Target, a DUF6455 domain-containing protein from Alphaproteobacteria: MGLMKRLDERAGLMGRMMRTVGADDAMPSGMMLETAMRKAASRCLGCERPADCAHWLEAHEDGAAHAPDFCPNGDLFAAWTGQAKA

Starting binder, a nanobody: EVQLVESGGGLVQPGGSLTLSCAASGFSSSTFYTAWYRQAPGKKRELVAAIALDVYAAYMDSVKGRFTISRDNAKNSVYLQMNSLRAEDTAVYYCARRDYRRPEYYSWGQGTLVTVSS

The predicted pose of the binder on its target:
């Protein structure tokens, strides 16, 4: 399976994660968002746990306060939503 | 509420070049993923090229080295540069986008026809 499928899968997972934790409503605007999203997507593309991410998302379709601990963007999303980890 | 418009299709001889454009109106510049698909008569639609976040590009094997996908964030547009065109590239080309706010859904354009013929 080539890079095209990986790109499609990771874009979907990142978007679902942002919606699930409320980051899509809390994200900044303008050029700060573009810089942050480029970095977030790079982290997600390098993530080795896409299956765990998908399973977690299925288990949290109603929402969650925090991304799972393995998510490389968890701290970014928490910073946007103002919900620090315990 | 997102409208995608493809353009740049046309009739070209084998070995020629075309540049396809996919422009979005009323759409945020925060698109995660844009892809070009093509569908030849009697064939299934196939994924040709994809770009994520304007830096990660990938291609189907038969177009590698001939096609280049690129993004212009200022114009909210994605381009497919097609070089060394062959008869087998004849198809209607569609762009599709996924937005981080609605990641389950693709937004599709109407298509632009590319015909490669002598």

The site is mostly helical, with nonpolar target residues such as L7, A11, M37, A41 and L45 lying among the charged D8, R19, E34 and R38. Numbering runs sequentially along each chain and follows no antibody scheme. All structures and binding effects are predictions rather than measurements, and may be mistaken. Each step makes one replacement in the reference, the best binder so far.

## Step 1: Position 29 in CDR1

Q: Which way does predicted binding move with S29->N?

A: Nowhere; it stays about flat. Both small polar residues only graze target E34, so there seems little to gain or lose. S29 stays.

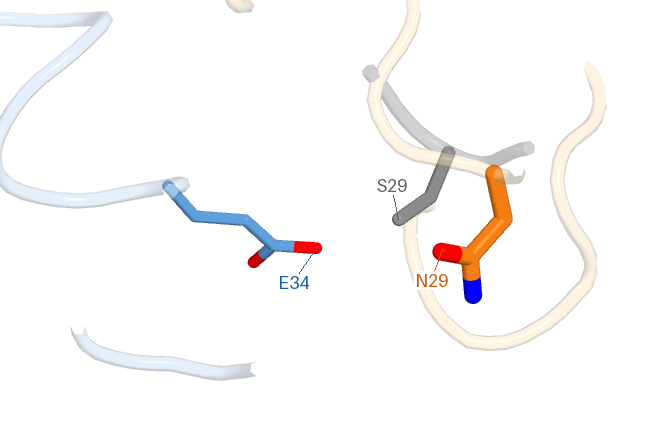
S29->N near target E34, with the old side chain gray, the new one orange and the target blue. Each close-up shows one of several predicted models, with close polar atoms joined by dashes; only those that persist from model to model count as bonds in the text.

## Step 2: Position 53 in CDR2

Q: What is L53->S expected to do to the interaction?

A: It tightens it, and S53 enters the reference. Leucine rests on target A41, whereas serine just brushes R38 and S42. The binder shifts, bringing CDR1 against target R10, M31 and L33 while giving up some CDR3 contacts. A smaller residue may let it settle more comfortably.

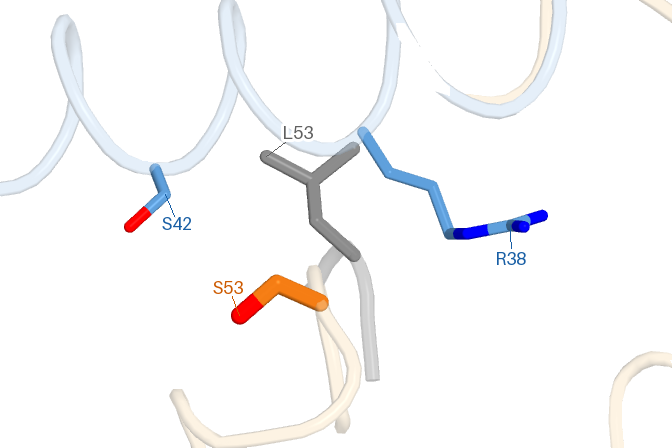
L53->S near target R38 and S42, with the old binder laid onto the new pose.

## Step 3: Position 52 in CDR2

Q: Is the A52->L variant predicted to be the better binder?

A: Yes, far better, and L52 is carried forward. Alanine hardly reaches the target, but leucine meets its L7, A11, M14, A41 and L45, probably filling a hydrophobic hollow. The pose shifts again, and binder D54 gains a salt bridge to target R38.

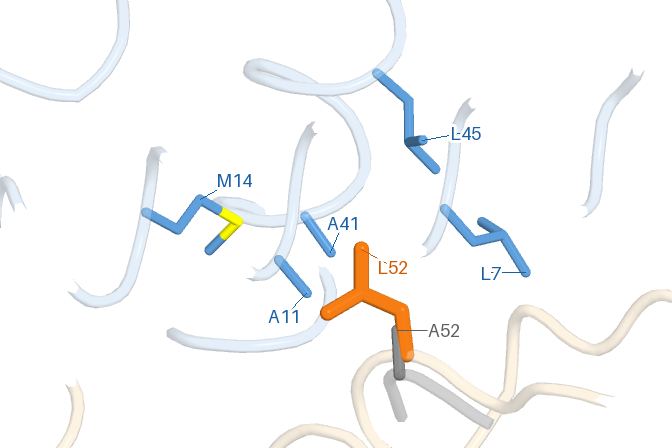
A52->L among target L7, A11, M14, A41 and L45, with the old binder laid onto the new pose.

## Step 4: Position 57 in CDR2

Q: Is the A57->D variant expected to bind worse?

A: No, better, so D57 joins the reference. Both residues only skim target L3 and L7, and binder F32 loses touch with target G15. The contacts do not explain the gain.

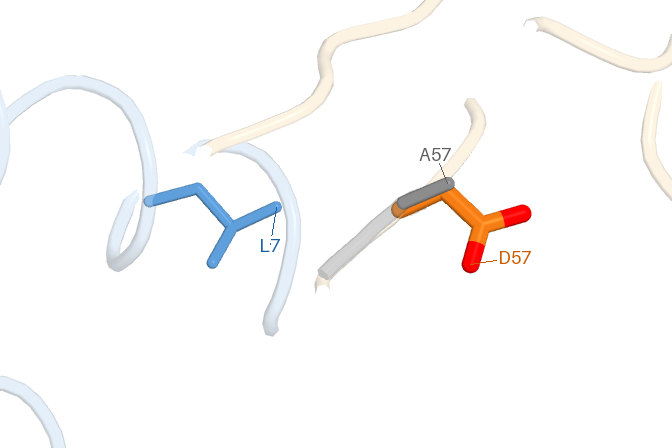
A57->D beside target L7.

## Step 5: Position 54 in CDR2

Q: In which direction does D54->Q move computed binding?

A: Neither; it stays about level, and D54 remains. Aspartate pairs with target R38 but sits near the like-charged E34. Neutral glutamine removes both attraction and repulsion, which may cancel out.

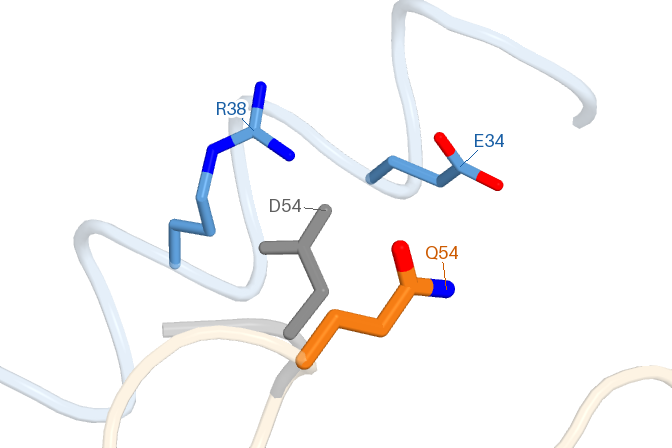
D54->Q with target E34 and R38.

## Step 6: Position 56 in CDR2

Q: What does Y56->Q do to the modelled interaction?

A: It loosens it greatly. Tyrosine lies against target A41, S42 and L45 and hydrogen bonds to the backbone of R38. Glutamine turns to target L3 and L7, apparently a poor substitute for those contacts.

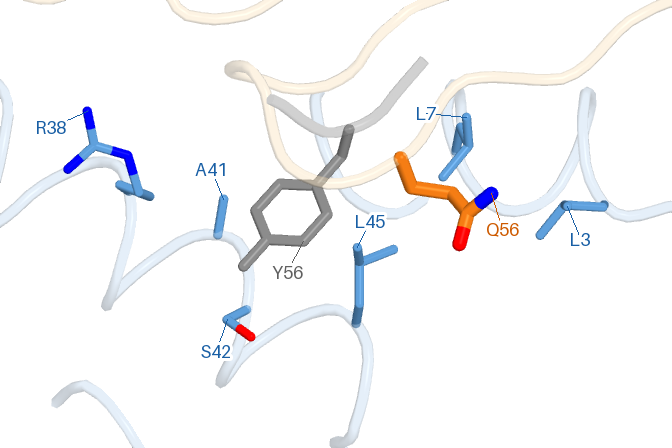
Y56->Q with target L3, L7, R38, A41, S42 and L45.

## Step 7: Position 58 in CDR2

Q: Does A58->G make a better binder?

A: No, it is predicted comparable, and A58 stays. Alanine's contacts with target L3, M4 and L7 fade with glycine, suggesting that its methyl group contributes little.

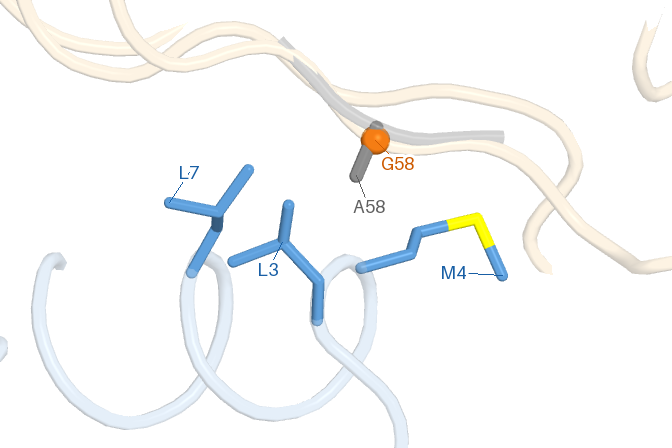
A58->G beside target L3, M4 and L7.

## Step 8: Position 100 in CDR3

Q: Is the Y100->V variant predicted to bind worse?

A: No, about equally, and Y100 remains. Both side chains lean on target M27, L33 and M37, so this nonpolar patch seems to need neither the ring nor its hydroxyl.

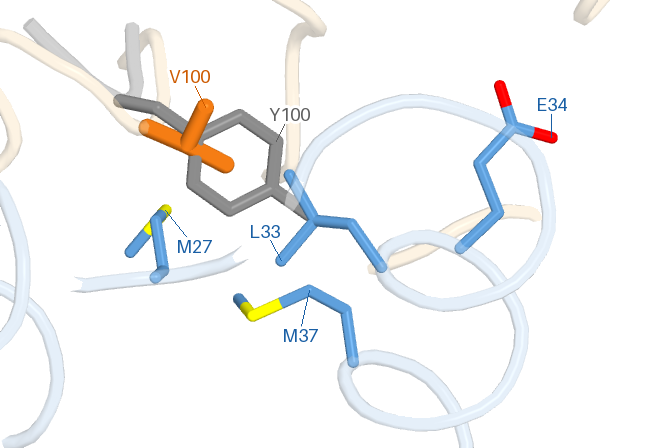
Y100->V with target M27, L33, E34 and M37.

## Step 9: Position 53 in CDR2

Q: Which way does S53->Y send predicted binding?

A: Sharply downward. Serine makes little contact, while tyrosine presses on target E34, M37 and R38. Binder F32 loses target M18, binder Y56 loses target A41, and binder R71 loses its salt bridge to target E34. As with leucine, bulk here may hinder the surrounding fit.

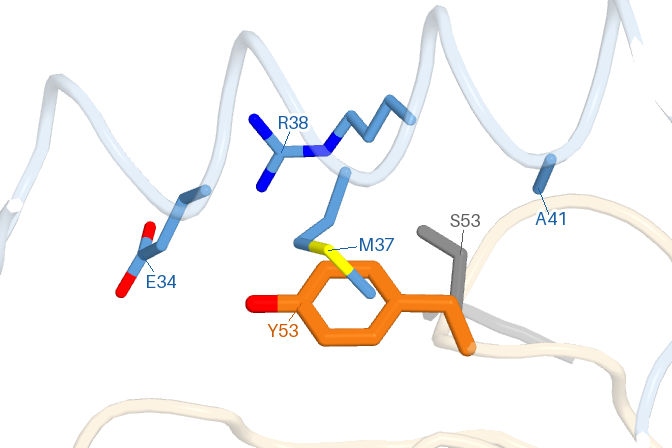
S53->Y with target E34, M37, R38 and A41.

## Step 10: Position 98 in CDR3

Q: How is R98->Y expected to affect the interaction?

A: It loosens it considerably. Arginine lies against target A11 and G12, whereas tyrosine meets G15, and binder E104 comes away from target R16 and R19. A flexible chain may follow this flat stretch of helix better than a rigid ring.

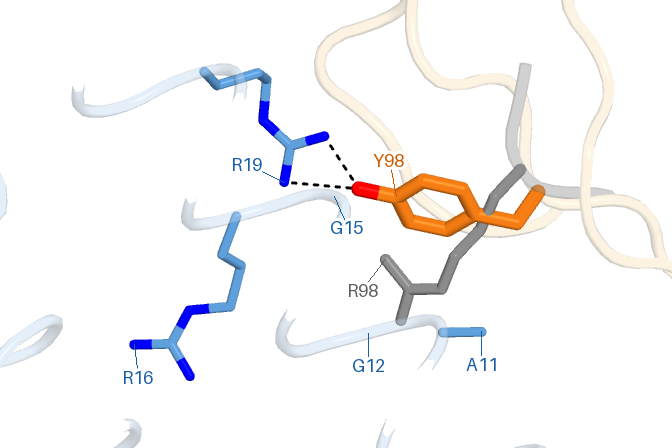
R98->Y with target A11, G12, G15, R16 and R19.

## Step 11: Position 56 in CDR2

Q: Is the Y56->I variant the better binder here?

A: No, it is predicted far worse. Isoleucine keeps target A41 and L45 and adds L7, but lacks tyrosine's contact with S42 and hydrogen bond to R38. Hydrophobicity alone appears insufficient.

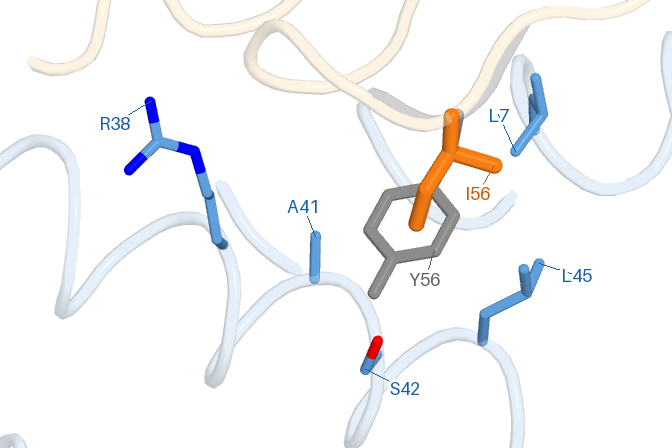
Y56->I with target L7, R38, A41, S42 and L45.

## Step 12: Position 32 in CDR1

Q: Is the F32->V variant expected to bind worse?

A: Yes, much worse. Phenylalanine nestles against target A11, M18 and M37, and methionines make good partners for aromatic rings. Valine only grazes target A11, M14 and M37, and is probably too short to fill the space.

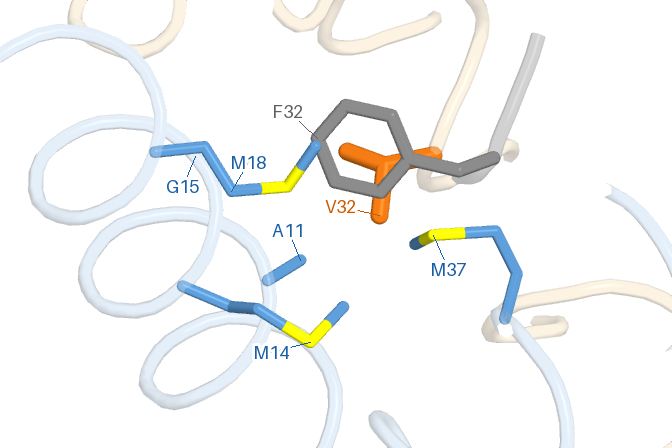
F32->V with target A11, M14, G15, M18 and M37.

## Step 13: Position 98 in CDR3

Q: Where does computed binding go with R98->V?

A: Steeply downward. Arginine's contacts with target A11 and G12 disappear, and valine finds no lasting partner, presumably for lack of reach.

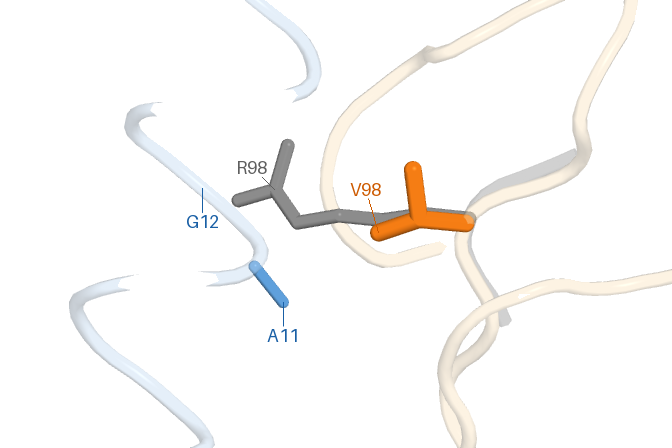
R98->V near target A11 and G12.

## Step 14: Position 32 in CDR1

Q: What does F32->D do to the predicted interaction?

A: It loosens it severely. Aspartate gives up the ring's hold on target A11, M18 and M37 and forms nothing stable in return. A short, charged side chain seems ill suited to this oily patch.

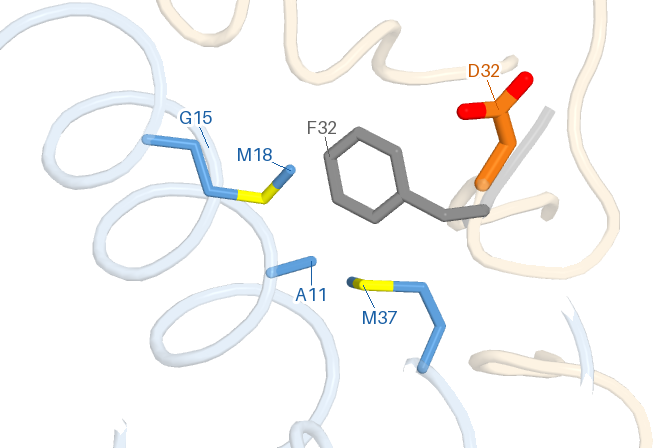
F32->D with target A11, G15, M18 and M37.

## Step 15: Position 104 in CDR3

Q: Is E104->S predicted to give a better binder?

A: No, a worse one. Both residues touch target R16 and R19, but serine lacks the negative charge that probably complements those arginines.

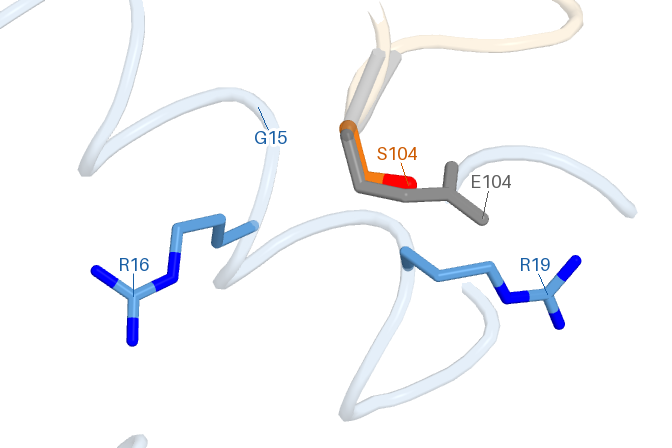
E104->S with target G15, R16 and R19.

## Step 16: Position 56 in CDR2

Q: Is the Y56->G variant modelled as binding worse?

A: Yes, worse. Tyrosine's contacts with target R38, A41, S42 and L45 give way to a faint touch on L7. The penalty is smaller than with glutamine or isoleucine, perhaps because neighbours compensate: binder V55 now reaches target A41.

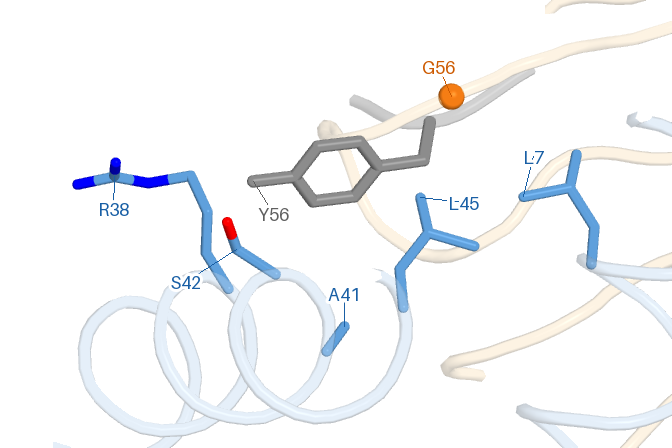
Y56->G with target L7, R38, A41, S42 and L45.

## Step 17: Position 103 in CDR3

Q: Which way is binding expected to move with P103->W?

A: Far downward. Proline sits against target G15, M18 and D24. Tryptophan keeps G15 but takes over target R16 and R19 from binder E104, so its bulk may displace a useful acidic neighbour.

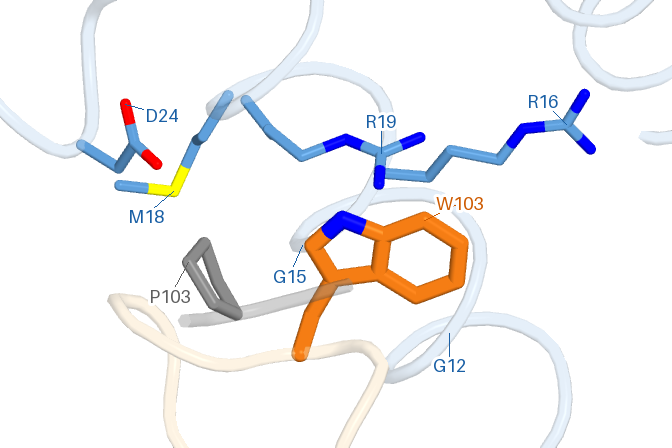
P103->W with target G12, G15, R16, M18, R19 and D24.

## Step 18: Position 98 in CDR3

Q: What effect does R98->W have on the computed interaction?

A: It loosens it greatly. Tryptophan keeps target A11 but trades G12 for G15, and binder F32 loses target M18. Tyrosine and valine also miss target G12, suggesting that arginine's slender reach matters, though its charge may too.

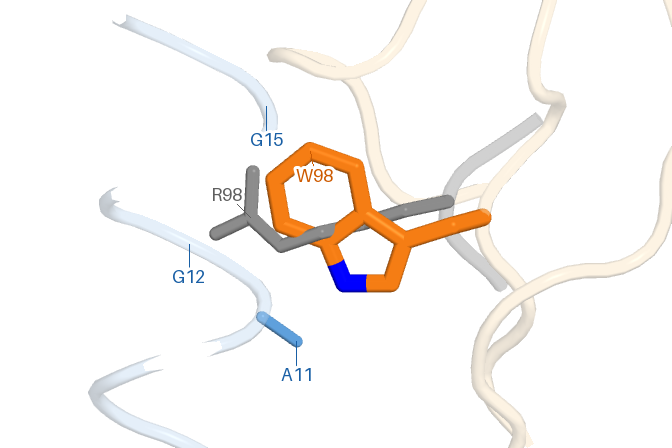
R98->W with target A11, G12 and G15.

## The resulting design

The best design carries A52->L, L53->S and A57->D, and is predicted to bind far better than the start, with a confidently modelled interface.

Its sequence: EVQLVESGGGLVQPGGSLTLSCAASGFSSSTFYTAWYRQAPGKKRELVAAILSDVYDAYMDSVKGRFTISRDNAKNSVYLQMNSLRAEDTAVYYCARRDYRRPEYYSWGQGTLVTVSS

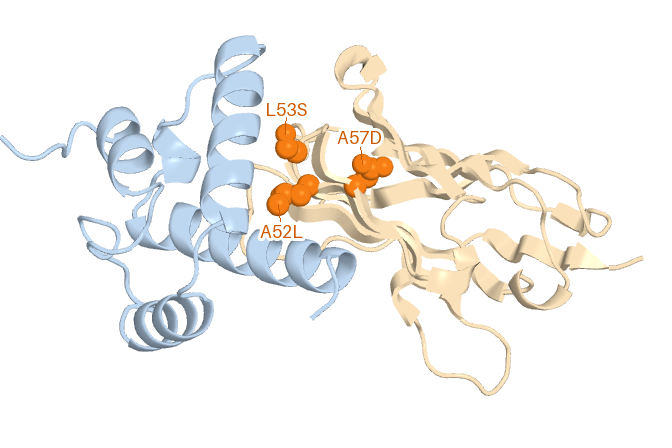
The whole final complex, with the target pale blue, the binder pale orange and side chains that differ from the start as orange spheres.

## What this target wants

The predictions favor a hydrophobic core in which binder F32 meets target A11, M18 and M37, and binder L52 meets target L7, A11, A41 and L45. Binder Y56 adds both a ring and a hydrogen bond to the target backbone. In CDR3, they favor long, flexible R98, compact P103 and acidic E104, the last facing target R16 and R19. In CDR2, they prefer small serine at 53 and, for unclear reasons, aspartate at 57.

Binder positions 29, 54, 58 and 100 each tolerate the one replacement tried. For predicted binding, avoid bulk at 53 or 103, short side chains at 32, and giving up the tyrosine at 56, the arginine at 98 or the glutamate at 104.